# Side-chain choices in a minibinder against ParE

The starting design was a 79-residue minibinder that laid its arginine-rich first helix across the helices of its target, the plasmid stabilization system protein ParE from the Chryseobacterium group.

Target sequence: MIRVEITEEAQQDIDNIEEFLLQNWNERVLLNFYDKLENAITILESGKVFFEKYEDTKYRKFLLTKHNTMICDLRADVLYVLRIINNFQNPDDNYESISK

Starting design: MNRASLRRRRRRFLRRYVRLTVRRKLKAKFEREGKDPYKDMSEEEFDELVEREVDRVMEKVNFDKPGYIKDLEKILAAL

Folding the sequences together gives this model.
Amino acid sequence: MIRVEITEEAQQDIDNIEEFLLQNWNERVLLNFYDKLENAITILESGKVFFEKYEDTKYRKFLLTKHNTMICDLRADVLYVLRIINNFQNPDDNYESISK
Amino acid sequence: MNRASLRRRRRRFLRRYVRLTVRRKLKAKFEREGKDPYKDMSEEEFDELVEREVDRVMEKVNFDKPGYIKDLEKILAAL
Repeated sequence: MIRVEITEEAQQDIDNIEEFLLQNWNERVLLNFYDKLENAITILESGKVFFEKYEDTKYRKFLLTKHNTMICDLRADVLYVLRIINNFQNPDDNYESISK
Repeated sequence: MNRASLRRRRRRFLRRYVRLTVRRKLKAKFEREGKDPYKDMSEEEFDELVEREVDRVMEKVNFDKPGYIKDLEKILAAL
């Protein structure tokens, strides 16, 4: 079993997603987002996930929803969720956020 | 943040969603009976009724179970 930790930066991404979904959609859509996030964490904790690399970096990606991807870094026995990005944003902007 | 903290955030939004739905359904029920809950009872009494129903709904759903949203929607539809 792998421990999954959500970083402060990824928590801010969740806050931004919450605000976006409540402003542009509704609470039902937000609850669906949480359901998918919970399922993803369960899958990641199992340690049975094939990780794709995020571009040319050491980081791994995991598709969360059709609109969002988790960017992760496995450090010893802890998987850190570094960011939760929008799948349709410019990758260069996302890479700069991760690298800081 | 850990899974427990994430679940606490989710539960706060869930209770708000349930409250809005319960309030709407109870008001609609009184209107079908030709009543206005804010005229036929105090606002405090209506709010207390709403909170009691919210508590009942929240107690019926296992929020740690995958697919809990479908179970919740069935309970809310039955109000």

All structures and outcomes described here were computed from models of the interface, and none was measured.

At the binder's N-terminus, M1 formed a backbone hydrogen bond with target strand residue I6. Along the first helix, R3, R7, R9 and R16 paired with acidic target side chains, while L6, F13 and L14 covered a hydrophobic patch made of target L22, L30, L31, Y34 and L37. Binder Y17 lay against target E27 and L31. From the binder's third helix, I69 also reached target L31, and E73 formed a salt bridge with target R28.

## The hydrophobic patch

The first variant, F13->A, was predicted to improve binding greatly. The phenylalanine had touched target L22, L30, L31 and Y34, whereas alanine reached only L30 and Y34. Salt bridges rearranged around it: binder R10 gained one to target D35 and binder R12 to target E18, while binder R7 and R9 lost theirs to target E38 and E18, respectively. The ring may have been too bulky for the helix to settle well against the target. This variant became the best design so far.

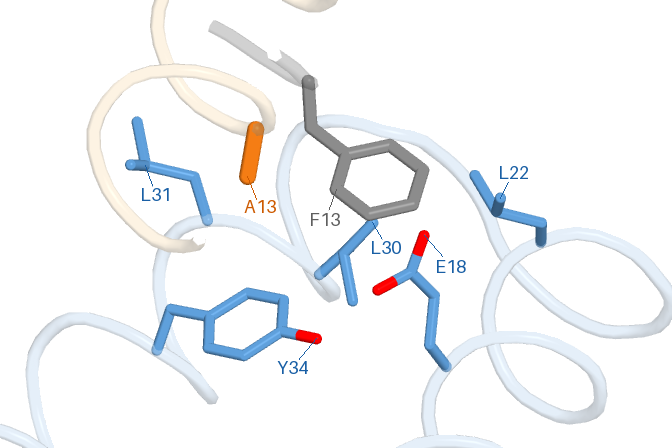
The F13->A swap, with the old side chain in gray, the new one in orange and target E18, L22, L30, L31 and Y34 in blue. Dashes in these pictures mark polar contacts in a single prediction; the discussion ignores those that don't recur across predictions.

With L6->N + R10->A, predicted affinity decreased sharply. Binder L6 had rested on target L37 and E38, and binder R10 had lain along target Y34 while pairing with D35 and E38. The variant could not be placed reliably on the target. Making a hydrophobic contact polar and deleting a charged side chain were both plausible causes, and their effects could not be separated.

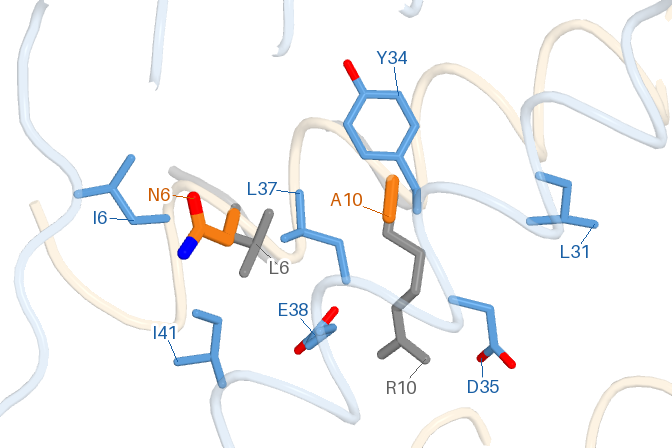
L6->N + R10->A, laid onto the earlier design's pose, near target Y34, D35, L37 and E38.

## Along the first helix

The variant M1->Q + Y17->K underperformed the best design so far in silico. Glutamine kept neither the backbone hydrogen bond to target I6 nor methionine's packing against target I6 and Q11. At binder position 17, tyrosine had leaned on target E27 and R28, while lysine hydrogen-bonded to the backbone of target L22 and W25. Binder N2 picked up contacts, but binder R3 let go of target I41 and T42. Either swap could have caused the decline.

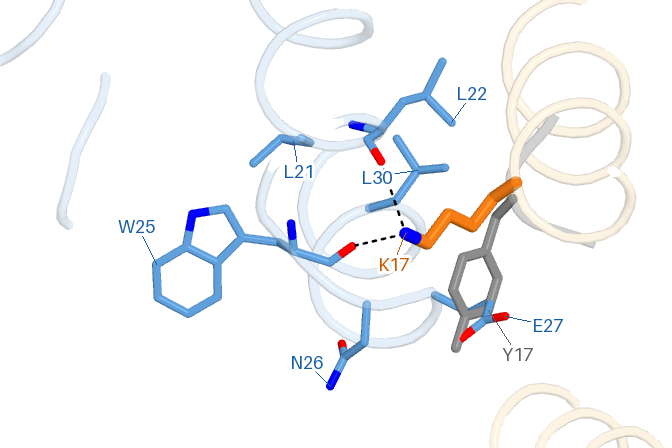
Y17->K near target L22, W25, N26 and E27, with the old binder laid onto the new pose.

On its own, Y17->F was predicted to impair binding. The new ring still met target E27 and R28 and also reached L31, so lost contacts did not explain the result. The tyrosine hydroxyl may simply have suited these charged neighbors better.

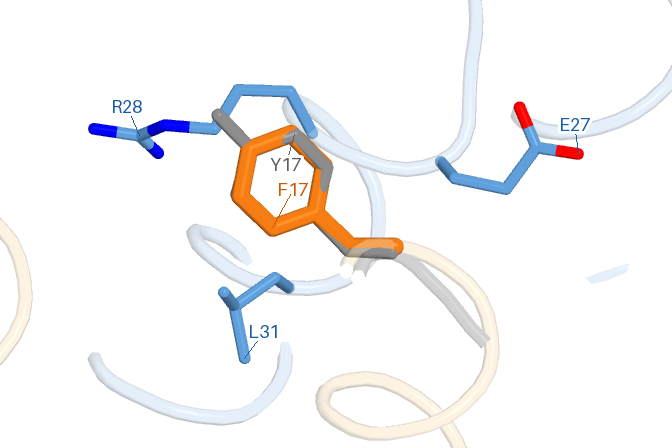
Y17->F beside target E27, R28 and L31.

Combining L6->G + R9->A brought a large decrease in predicted affinity, and no dependable binding mode emerged. Binder L6 had contacted target L37 and E38, and binder R9 had paired with target D15 while resting on Y34. Both side chains were cut away, and glycine also tends to destabilize helices. Either loss, or a weakened helix, could have been responsible.

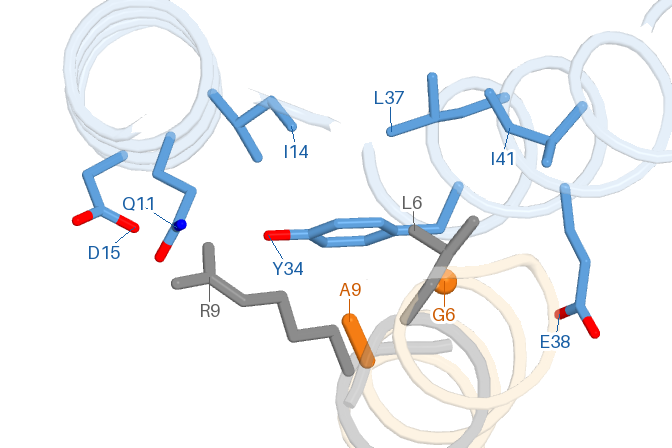
L6->G + R9->A, laid onto the earlier design's pose, near target D15, Y34, L37 and E38.

Next, R3->E + Y17->H underperformed by a wide margin in silico, again without a trustworthy pose. Binder R3 had touched target I41, hydrogen-bonded to T42 and formed a salt bridge with E45. A glutamate there would be expected to repel that acidic neighborhood. However, histidine also replaced the tyrosine next to target E27 and R28, so the charge reversal could not take all the blame.

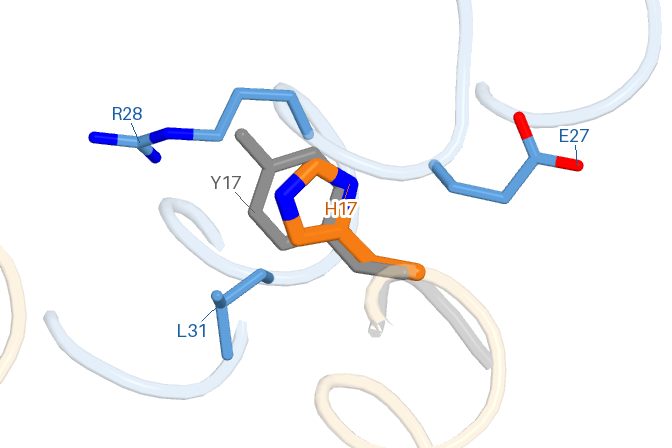
Y17->H, laid onto the earlier design's pose, beside target E27, R28 and L31.

## The surface around target L30 and L31

The swap A13->Q was predicted to impair binding severely. Alanine had touched target L30 and Y34, but glutamine kept only L30. Target D35 also lost its salt bridge to binder R10 and a hydrogen bond to binder Y68. A longer, polar side chain probably fitted this hydrophobic spot poorly and disturbed the surrounding contacts.

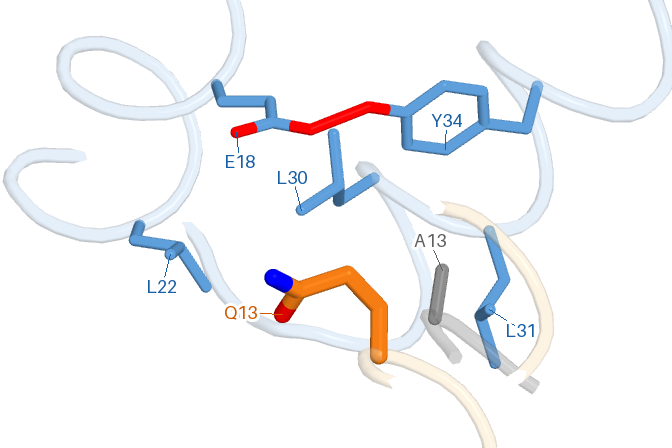
A13->Q among target L22, L30, L31 and Y34.

At the same position, A13->I decreased predicted affinity, though less steeply. Isoleucine retained target L30 and Y34 and added L31, while binder I69 shifted from target D35 to R28. Since phenylalanine, glutamine and isoleucine all trailed alanine, the site appeared to favor a small nonpolar residue, even when a larger one touched more of the target.

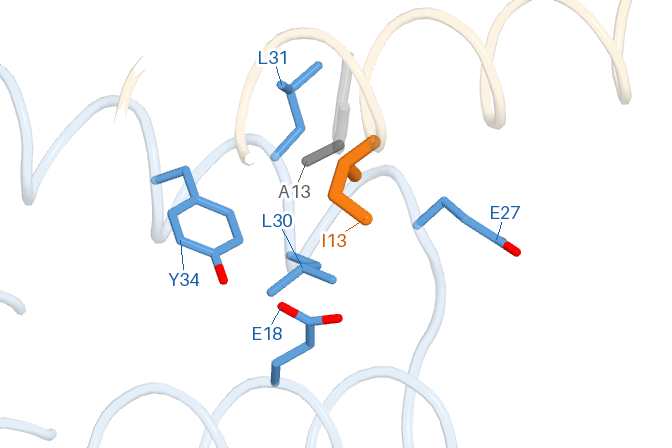
A13->I among target L30, L31 and Y34.

Farther along the helix, R16->V + L20->F underperformed in silico. Binder R16 had spanned target L22 and E27, and valine reached only E27. At binder position 20, phenylalanine met target E27 just as leucine had. Valine's low helix propensity or the added aromatic bulk might have been the cost, and neither swap was kept.

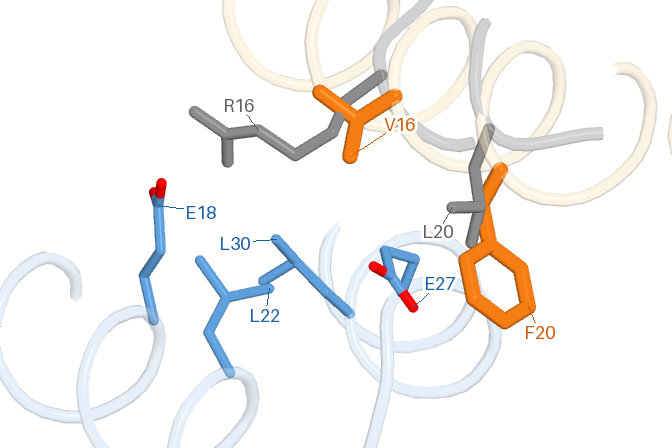
R16->V + L20->F near target E18, L22, E27 and L30.

With L14->A + I69->L, predicted affinity increased. Both binder positions kept their partners: residue 14 in the first helix still touched target L31, and residue 69 in the third still touched target L31 and D35. Binder A13 now reached target L31 too, although binder R10 lost its salt bridge to target E38. The pair may have allowed a closer fit around L31, but neither swap was tested alone. Both were carried forward with F13->A in the best design so far.

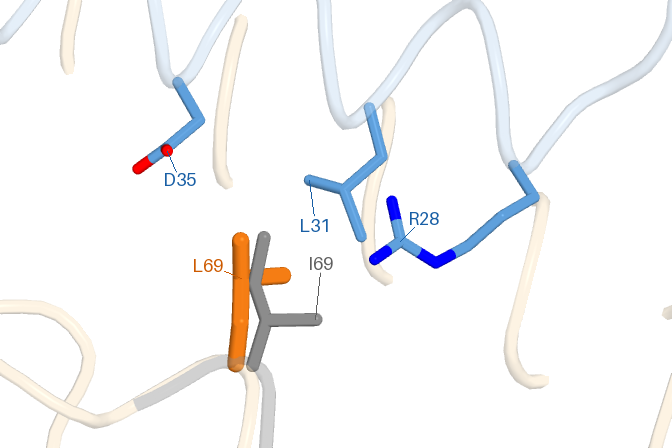
I69->L beside target R28, L31 and D35.

## The target helix from D35 to E45

In the binder's third helix, Y68->R was predicted to impair binding. Tyrosine had both packed against target D35 and hydrogen-bonded to it, whereas arginine only grazed it. Opposite charges did not produce a salt bridge here, which suggested that the placement of the tyrosine mattered more than an extra positive charge.

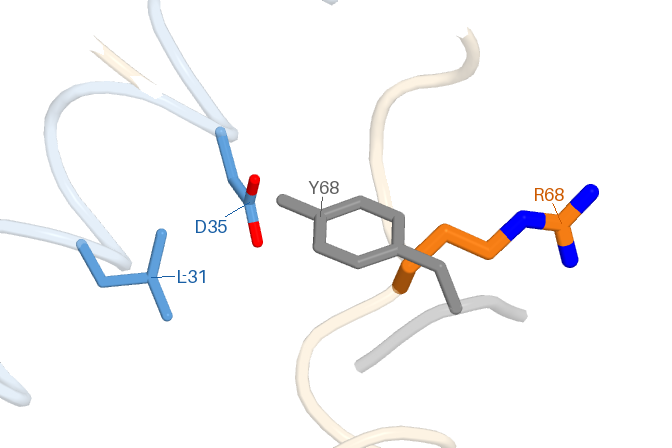
Y68->R near target L31 and D35.

The swap R3->K left predicted affinity essentially unchanged. Lysine preserved the hydrogen bond to target T42 and the salt bridge to E45, but gave up arginine's contacts with target E38 and I41. A long, positively charged hydrogen-bond donor seemed sufficient. With no clear gain, the best design so far kept arginine.

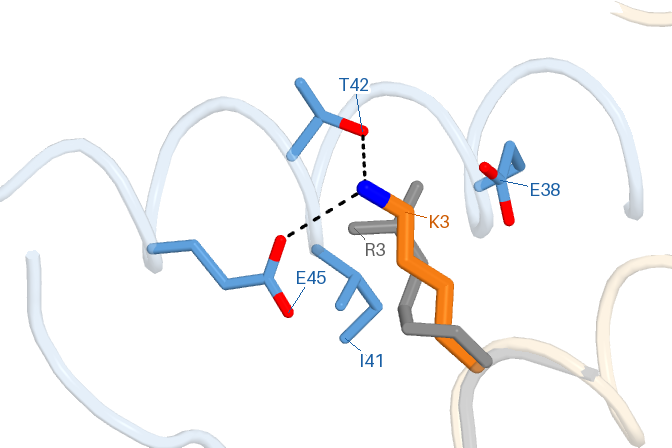
R3->K beside target E38, I41, T42 and E45.

For G67->V, in the loop before the binder's third helix, predicted affinity fell steeply. Glycine had made no consistent contact, and valine touched target N39. Elsewhere, amid some gains, binder L6 lost target I41 and binder A13 lost target L31. Glycine can adopt backbone angles that a branched residue cannot, so valine may have strained the loop or nudged the binder out of position.

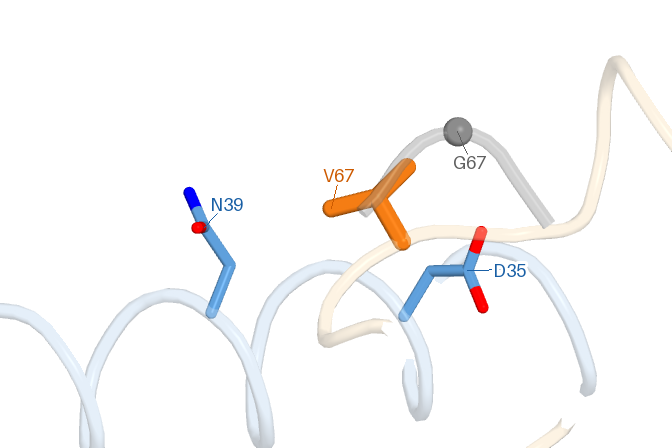
G67->V near target D35 and N39, with the old binder laid onto the new pose.

The variant R3->L underperformed heavily in silico. Leucine lay against target E38 and I41 but could form neither arginine's salt bridges nor its hydrogen bond to target T42. Binder R10 and R12 also lost their pairings with target D35 and E18. Set beside the tolerated lysine, this implied that position 3 depended on charge and hydrogen bonding more than on hydrophobic contact.

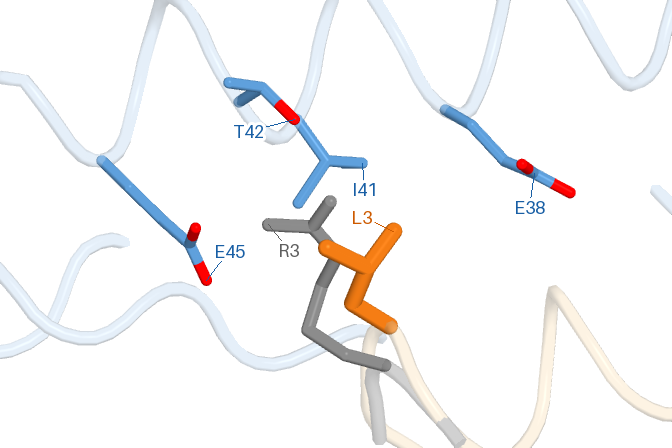
R3->L beside target E38, I41, T42 and E45.

## The edge near target E27 and R28

Made together, Y17->F + Y68->R were predicted to impair binding, as each had been separately. Phenylalanine kept the contacts with target E27 and R28, while arginine again lost the hydrogen bond to target D35. Binder L69 also moved from target D35 to R28. There was no sign that either swap rescued the other.

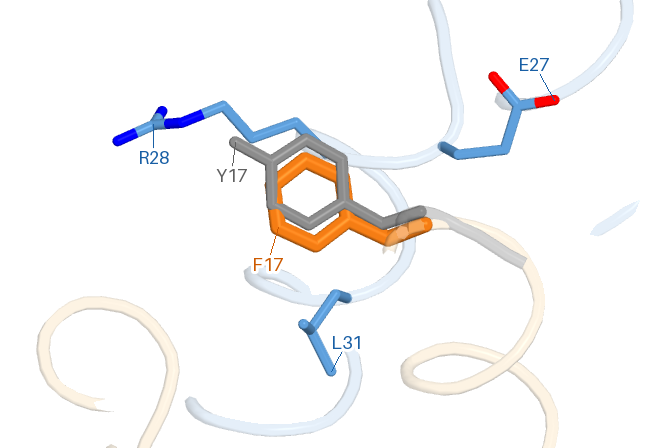
Y17->F in the paired variant, beside target E27, R28 and L31.

After R16->L, predicted affinity stayed about level. Arginine had touched target L22 without forming a salt bridge, and leucine touched target E27 instead. Trading one packing contact for another apparently cost little, and the swap was not carried forward.

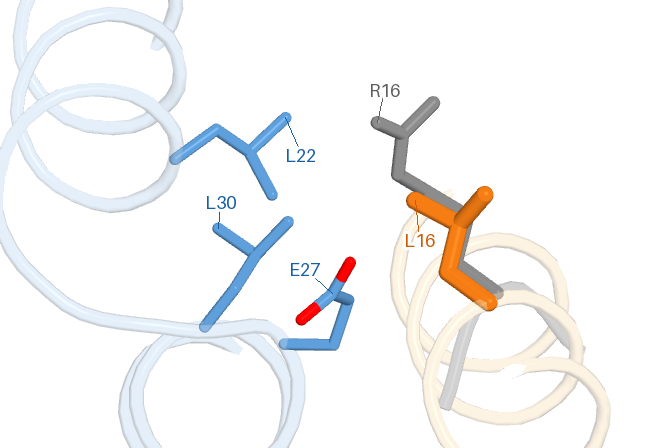
R16->L near target L22, E27 and L30.

## What ParE wants from a binder

The best design overall carried F13->A + L14->A + I69->L. It far outperformed the starting design in silico, and its interface was predicted with confidence.

Final design: MNRASLRRRRRRAARRYVRLTVRRKLKAKFEREGKDPYKDMSEEEFDELVEREVDRVMEKVNFDKPGYLKDLEKILAAL

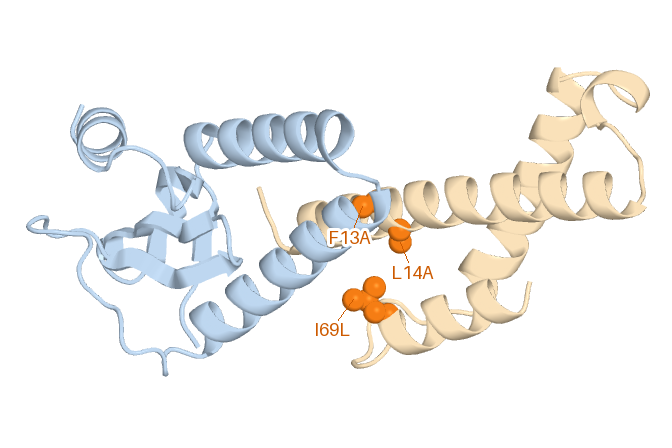
The final complex, with the target in pale blue, the binder in pale orange and the side chains changed from the start as orange spheres.

The predictions favored a helix with small nonpolar residues facing target L30, L31 and Y34, flanked by positive charges. Alanine at binder position 13 was the clearest preference, while A14 and L69 were favored as a pair. Position 3 called for arginine or lysine to reach target T42 and E45. Binder R7, R9, R10 and R12 paired with target E38, D15, D35 and E18, respectively, and binder L6 covered target I6, L37 and I41, although none of these was tested alone.

Around this core, the models favored tyrosines at binder positions 17 and 68 and glycine at 67, and tolerated either arginine or leucine at 16. They argued against bulky or polar residues at 13, loss of the positive charge at 3, valine in the loop at 67, and removing L6 together with a nearby arginine.